# Nanobody mutations against a glycolipid transfer protein domain

The target is a glycolipid transfer protein domain-containing protein from Streptophyta.

Target sequence: MAEEPSVFGPTLGILAHVRGENNNLLTEPFLDVCRSMLPVVDKFGSSMALVKSDVGGNIGRLDAKYATDTTSYYLLYDIVRKEVADKTAKNSNSCTNGLLWLTRAMDFLVELFRNLLVHPDWTMSQASNEAYAGTLKKWHGWMASAAFTVAMKLVPDRKKFYELLGGGNLNTDIETFVTTFAPILQENHNFLKSVGMDDLKAS

Starting nanobody, numbered sequentially along the chain: QVQLVESGGGLVQSGDSLRLSCTASGRLAENFVLGWYRQAPGKRRELVADISYEGITNYADSVKGRFTISRDNTKDTVYLQMNSLKPEDTAVYYCNARNILSGFKYWGKGTQVTVSS

Predicted starting complex, target first:
Amino acid sequence: MAEEPSVFGPTLGILAHVRGENNNLLTEPFLDVCRSMLPVVDKFGSSMALVKSDVGGNIGRLDAKYATDTTSYYLLYDIVRKEVADKTAKNSNSCTNGLLWLTRAMDFLVELFRNLLVHPDWTMSQASNEAYAGTLKKWHGWMASAAFTVAMKLVPDRKKFYELLGGGNLNTDIETFVTTFAPILQENHNFLKSVGMDDLKAS
Amino acid sequence: QVQLVESGGGLVQSGDSLRLSCTASGRLAENFVLGWYRQAPGKRRELVADISYEGITNYADSVKGRFTISRDNTKDTVYLQMNSLKPEDTAVYYCNARNILSGFKYWGKGTQVTVSS
């Protein structure tokens, strides 16, 4: 027992298996990765309650669709292809919209953790605000931006946050998470762009 | 699953008041803006008013000063007090809950408001 697992252990384990034959992203493992991030988000406390609620809702929307036909929706992007074919992908309650916003929320988390690695001298508030500015802010209206500004003042102290994440190999786990998950998220964006669905705004 | 149920619509005369209410059948997260939209025959659905969890309000110009929106977060309920009603206010009024982060929305089935001259 030379090293204790970090809070990222489950996420990294699932990330190893998100692709099936032909390197396609699989619905269930992808959603499991996103779901496994909810305990990590909890370590931010109330500052990330909005993110947790949004992520949970989008996971639930996709998971419900997957459950209706686990064979037809085995591949993640087949959910989107079905909605594009049915001309329902642009509906506000679509699974395509759910995947877009789930991907954007994960972009925010990836960038936040990247900031913590790259800028050891940044506060949690600075790391969070820079991540928001670089990812979600352009898609949000002023109400969401104002809510994030207020919420990010409530992020925990950096030292305390690292204690809550645990594990003796934490920075290595964070680096693996960032470098492994970021390309998957970019792949989602490339796919969504190819079907005209990567540019929706919240308002 | 959350359902929004409107009440309080009806037929009134010009100058009258009505109070609409809308209750969610489940808890809404803090990131939902609650609001009212309306759709008159042959017209597009338009925003009337909305209110954030923190109480920040926004009104369409056509109703400013006459309508007041409020919410009770403990009951997941939003209200629209409509004063000095005009025939132009005749429409189906829809309750809306909108996730400010992802834009996901819940809609009520609507309640008719008719203002006779």
């Amino acid at each position: 027992m030379a090293e204790e697992p970090s809070v990222f252990g489950p996420t990294l384990g699932i990330l190893a298996h998100v692709r099936g034959e032909n390197n396609n992203l699989l619905t269930e493992p992808f959603l499991d990765v996103c779901r496994s991030m909810l305990p990590v988000v909890d370590k931010f406390g109330s500052s990330m309650a909005l993110v947790k609620s949004d992520v949970g809702g989008n996971i639930g929307r996709l998971d419900a669709k997957y459950a209706t036909d686990t064979t037809s929706y085995y591949l993640l992007y087949d959910i989107v292809r079905k909605e594009v074919a049915d001309k329902t992908a642009k509906n506000s309650n679509s699974c395509t919209n759910g995947l877009l916003w789930l991907t954007r929320a994960m972009d925010f988390l990836v960038e936040l953790f990247r900031n913590l690695l790259v800028h050891p001298d940044w506060t949690m508030s600075q790391a969070s605000n820079e991540a928001y500015a670089g990812t979600l802010k352009k898609w949000h209206g002023w109400m969401a931006s104002a809510a994030f500004t207020v919420a990010m003042k409530l992020v925990p102290d950096r030292k305390k946050f690292y204690e809550l994440l645990g594990g003796g190999n934490l920075n290595t786990d964070i680096e693996t998470f960032v470098t492994t998950f970021a390309p998957i998220l970019q792949e989602n964006h490339n796919f969504l762009k190819s079907v005209g669905m990567d540019d929706l705004k919240a308002s | 699953q959350v359902q929004l149920v409107e009440s309080g619509g009806g037929l009134v005369q010009s100058g009258d008041s009505l109070r609409l209410s809308c209750t969610a059948s489940g808890r809404l997260a803090e990131n939902f803006v609650l609001g009212w939209y309306r759709q008159a025959p042959g017209k597009r659905r338009e925003l009337v008013a909305d209110i954030s969890y923190e109480g920040i309000t926004n009104y369409a110009d056509s109703v400013k000063g006459r309508f007041t929106i409020s919410r009770d977060n403990t009951k997941d309920t939003v209200y629209l007090q409509m004063n000095s009603l005009k025939p132009e206010d005749t429409a189906v009024y829809y309750c809306n809950a909108r996730n400010i982060l992802s834009g996901f929305k819940y809609w009520g089935k609507g309640t008719q408001v008719t203002v006779s001259s």

All structures and outcomes here are computer predictions, untested by experiment.

## CDR3 and the target's D54 and W101

What happens when the binder takes A29G, I100T and S102D together? Binding is predicted to weaken, and the variant cannot be placed reliably. In the starting design, I100 rests on the target's A144, while S102 hydrogen-bonds to the target's D54 and W101. Aspartate may be repelled by D54, and threonine offers less nonpolar surface than isoleucine, but their effects cannot be separated.

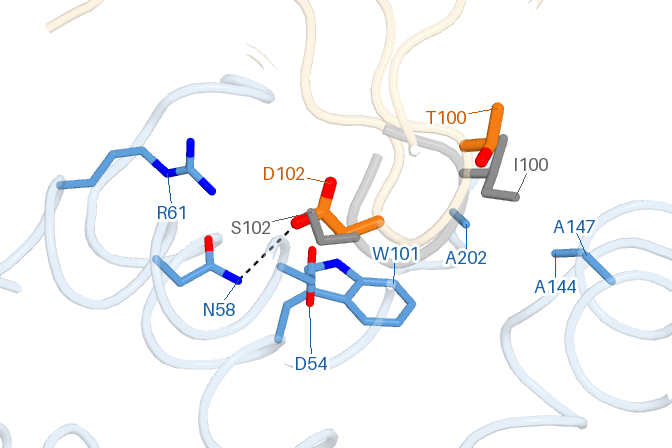
S102D and I100T near the target's D54, W101 and A144, with old side chains gray, new ones orange and target residues blue. Only one of the repeated predictions is pictured each time, with dashes for its possible hydrogen bonds; some don't hold up in repeat predictions, and the text doesn't count them.

How does A29G fare with S102T? The prediction is weaker binding, again with an uncertain pose. Threonine keeps the hydroxyl, but its extra methyl may crowd the site. Glycine, present in both variants so far, could instead be loosening CDR1, where A29 only grazes the target's S53.

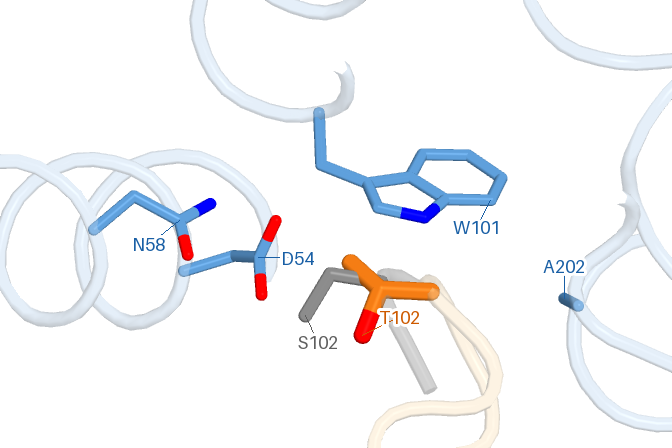
S102T beside the target's D54, N58 and W101.

## CDR2 and the flanks of CDR3

What do I56V, R98D and G103A bring? Predicted binding stays about level, so the starting design remains the incumbent, the best so far. The binder's D98 gains a hydrogen bond to the target's S203, and A103 settles against A202. The shorter V56 loses the target's W142, however, and the gains and losses may cancel.

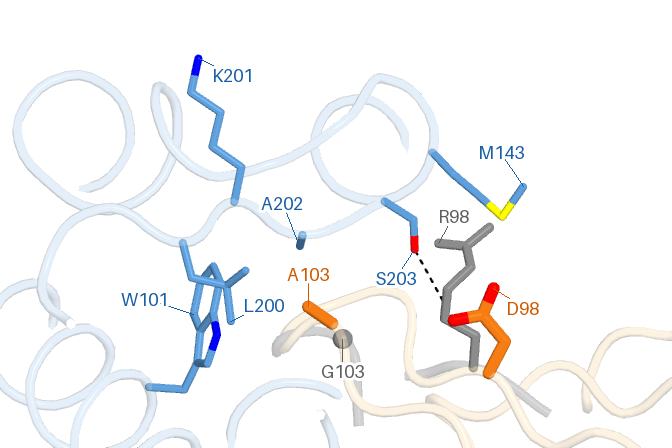
G103A and R98D with the target's A202 and S203.

And N31S, F104Y and K105N? They make little difference to predicted binding and are not kept. The binder's N105 hydrogen-bonds to the target's S92, but S31 largely lets go of L50. Tyrosine 104 keeps the old phenylalanine's contact with the target's R61 while losing N93.

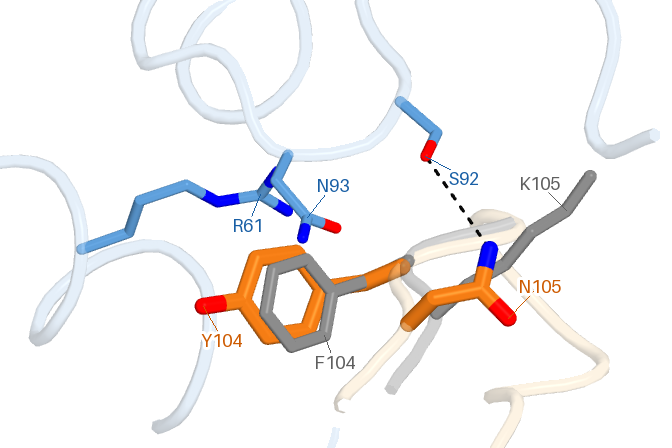
F104Y and K105N beside the target's R61, S92 and N93.

What comes of I56L with N58D? The pair is predicted to strengthen binding and is carried forward in a new incumbent. Leucine lies against the target's W142 as isoleucine did, and D58 now meets that ring too, where asparagine had no lasting contact. The binder's D50 also reaches the target's M143. Fuller coverage of this nonpolar patch may outweigh the contact lost between the binder's L101 and the target's F148.

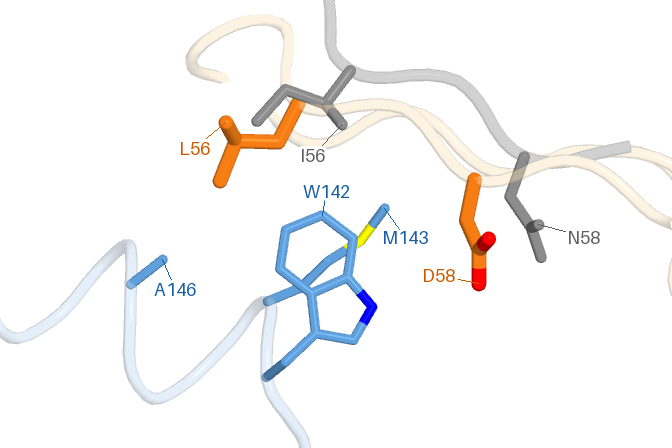
I56L and N58D with the target's W142, M143 and A146.

## Contacts across the three loops

What is the effect of N31S, E54F and K105E? Modelled binding weakens. Replacing a lysine that only brushes the target, E105 hydrogen-bonds to its S92 and N93. Yet the binder's F54 finds no steady partner, S31 eases off the target's L50, and D58 leaves W142. The lost packing seems to matter more than the new bonds.

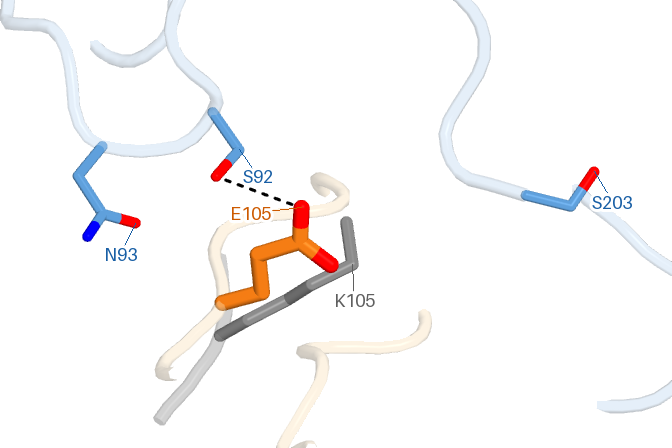
K105E near the target's S92, N93 and S203.

What about E54P and N99D in the binder? These are predicted to weaken binding, leaving no dependable pose. N99 hydrogen-bonds to the target's D54, so aspartate would swap a donor for a repelling charge. The binder's E54 has no steady contact, but proline there could distort CDR2.

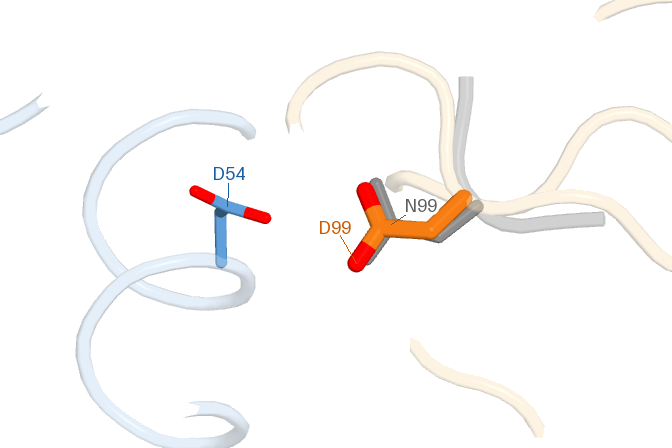
N99D beside the target's D54.

Where do V33I and K105Y lead? They lead to weaker predicted binding. Isoleucine meets the target's M143 just as valine does, and Y105 adds a backbone hydrogen bond with S92. Meanwhile the binder's L56 comes off the target's W142, perhaps the more costly change.

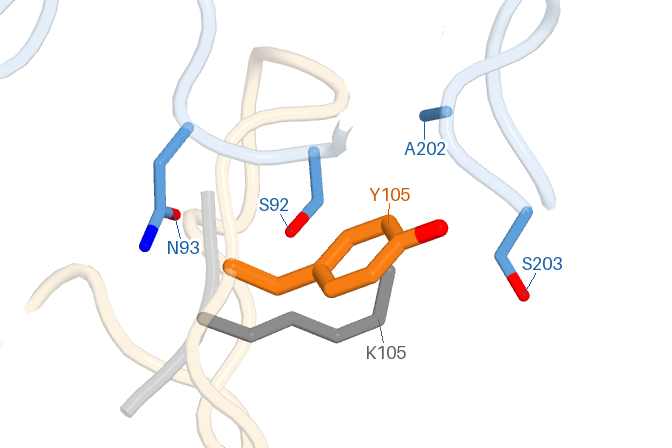
K105Y with the target's S92, N93 and S203.

How do D50I, T57E and L101R turn out? Predicted binding falls sharply, and the model finds no convincing placement. The incumbent's L101 nestles among the target's L50, V51, D54 and H140, where a long, positive arginine may not fit. The other mutations alter residues touching the target's M143, so the cause is unresolved.

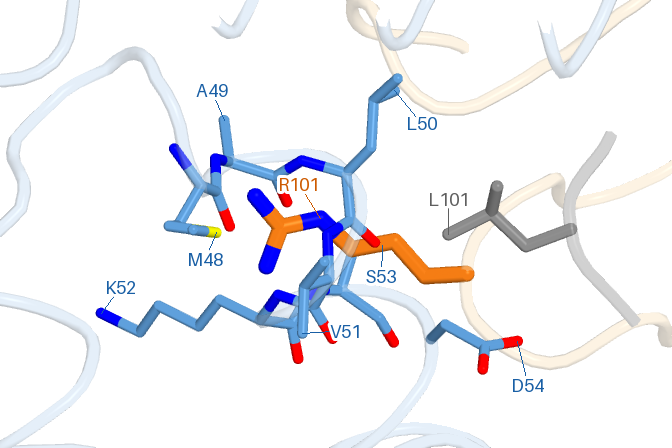
L101R, laid onto the earlier design's pose, among the target's L50, V51 and D54.

What follows from S52L and S102H? A much weaker interaction is predicted, with no settled orientation. Both serines sit by the target, S52 skimming M143 and S102 bonding to D54 and W101. Either site may lack room for a larger side chain.

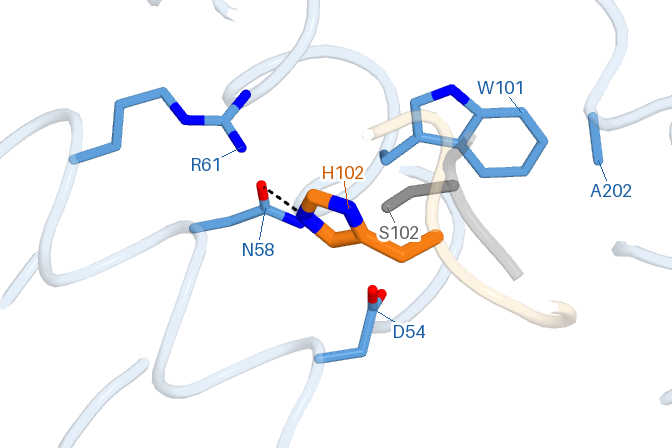
S102H near the target's D54, R61 and W101.

What if the mutations are S52R, I100V and K105T? They are predicted to weaken binding greatly, and the pose is unreliable. Valine shortens a side chain that lies on the target's M143 and A144, while K105 has little contact to lose. A second bulky replacement at the binder's position 52 again suggests crowding, without isolating it.

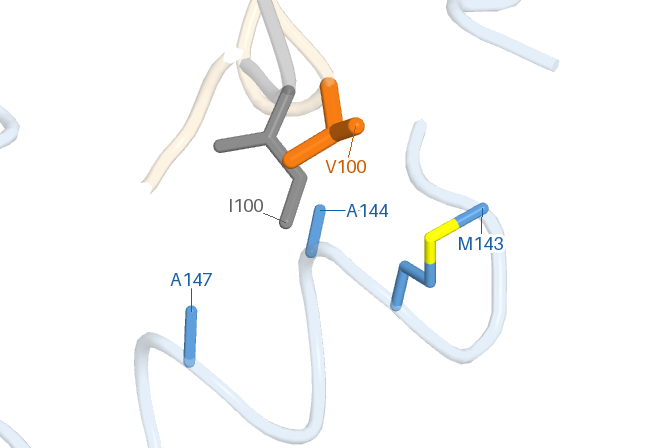
I100V with the target's M143, A144 and A147.

What do T57I and F104Y do together? Predicted binding strengthens, and both join the incumbent. Their own contacts hardly explain it: I57 still just brushes the target's W142 and M143, and Y104 keeps R61 and N93. Elsewhere, the binder's L56 gains the target's M143 and K105 gains S92, while D58 loses W142 and N99 loses its hydrogen bond to D54. Since F104Y also appears in an earlier variant with no net change, it cannot be credited alone.

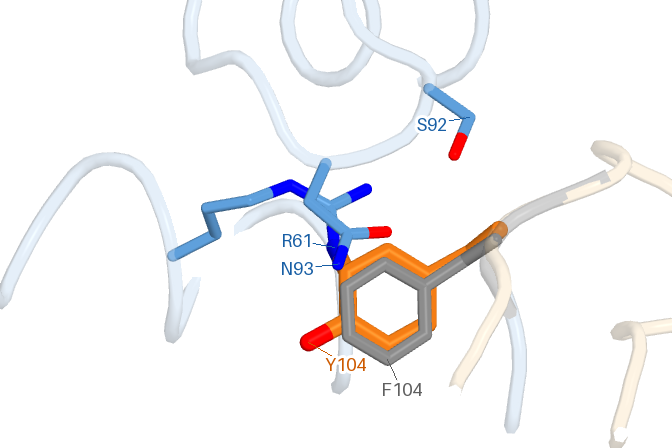
F104Y beside the target's R61, S92 and N93.

## The CDR3 tip and its surroundings

How does the incumbent respond to L56Q and S102Y? Its predicted binding weakens severely, and its placement becomes unclear. Glutamine puts a polar amide where leucine covers the target's W142 and M143. Tyrosine may be too large for the serine's niche beside the target's W101.

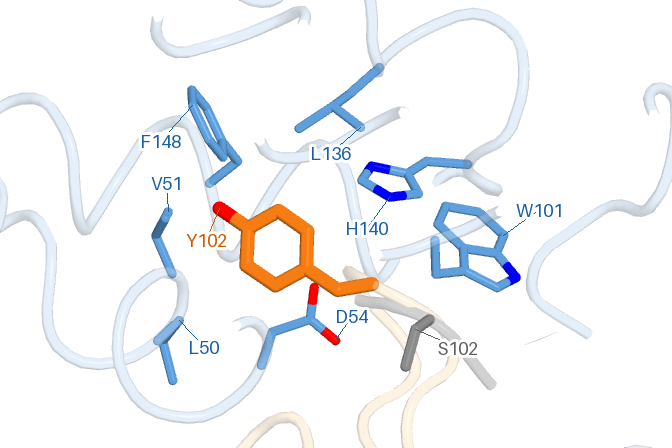
S102Y among the target's D54, W101, H140 and F148.

What results from R98D with L101G? The model predicts far weaker binding and offers no trustworthy pose. Glycine removes the side chain that fills the space by the target's L50, V51 and H140, and makes the loop more flexible. It is the likelier cause, since R98 makes only glancing contacts and R98D is tolerated in an earlier combination.

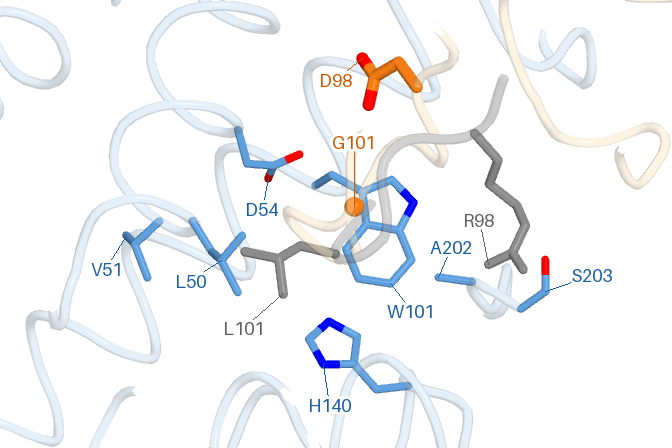
L101G and R98D with the target's L50, V51, H140 and S203.

What happens with E30V, N99S and L101E? This variant is predicted to strengthen binding greatly and becomes the incumbent. Leaving the target's L50 and V51, the binder's E101 lies against the target's W101, H140 and F148 and hydrogen-bonds to H140. Glutamate can offer both a short carbon chain to these rings and an acceptor to histidine, which may offset the like charge of the target's nearby D54.

The binder's V30 also reaches the target's A49, where E30 had no steady contact, and S52 and L56 gain M143 and A146 respectively. S99 has no lasting contact, and S102 gives up its hydrogen bonds to the target's D54 and W101.

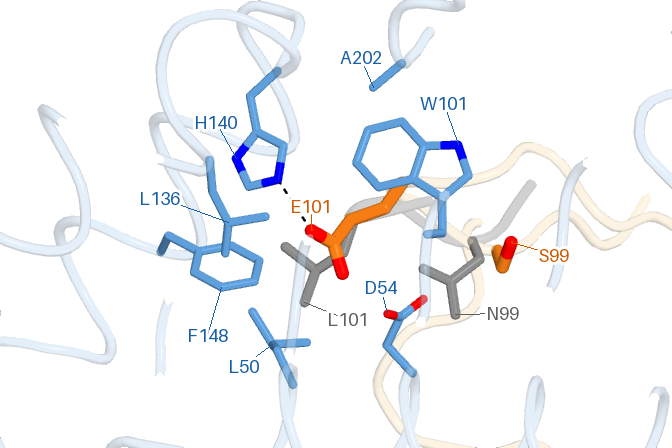
L101E and N99S with the target's D54, W101, H140 and F148.

What do the reversions D58N and E101L do? Binding is predicted to weaken markedly, so neither is kept. Leucine returns to the target's L50 and V51, giving up its W101 and F148, and N58 only grazes W142. The binder's S99 and S102 both hydrogen-bond to the target's D54, evidently without compensating. This suggests that E101, D58 or both matter, and that V30 and S99 are not enough.

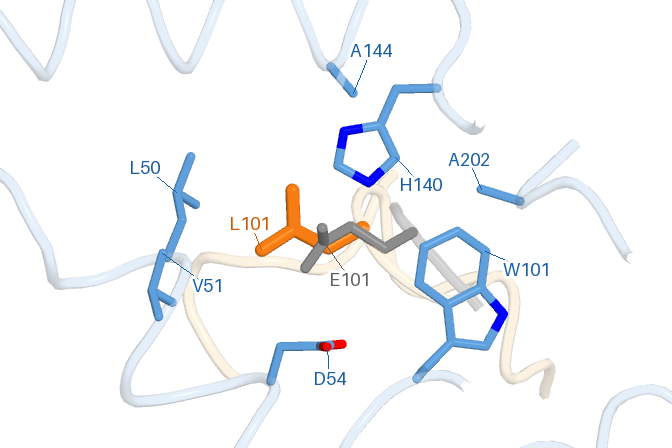
E101L among the target's L50, V51, W101 and H140.

## The whole interface

The best design carries E30V, I56L, T57I, N58D, N99S, L101E and F104Y. It has a confidently modelled interface and is predicted to bind far more strongly than the starting nanobody.

Final sequence: QVQLVESGGGLVQSGDSLRLSCTASGRLAVNFVLGWYRQAPGKRRELVADISYEGLIDYADSVKGRFTISRDNTKDTVYLQMNSLKPEDTAVYYCNARSIESGYKYWGKGTQVTVSS

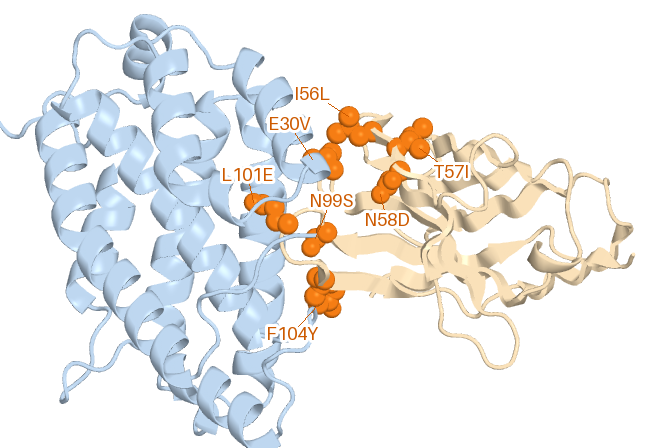
The final complex, with the target pale blue, the binder pale orange and side chains that differ from the start as orange spheres.

The predictions favor a CDR3 with glutamate at 101 against the target's W101, H140 and F148, small serine at 102, and an aromatic residue at 104 against R61 and N93. They also favor covering the target's W142, M143 and A144 with the binder's V33, S52, L56, D58 and I100, with nonpolar V30 meeting A49.

The predictions argue against larger side chains at binder positions 52 and 102, smaller ones at 100, glycine or arginine at 101, and glutamine at 56, although each is tested only alongside other mutations. Extra hydrogen bonds to the target's D54 or S92 appear not to repay lost packing.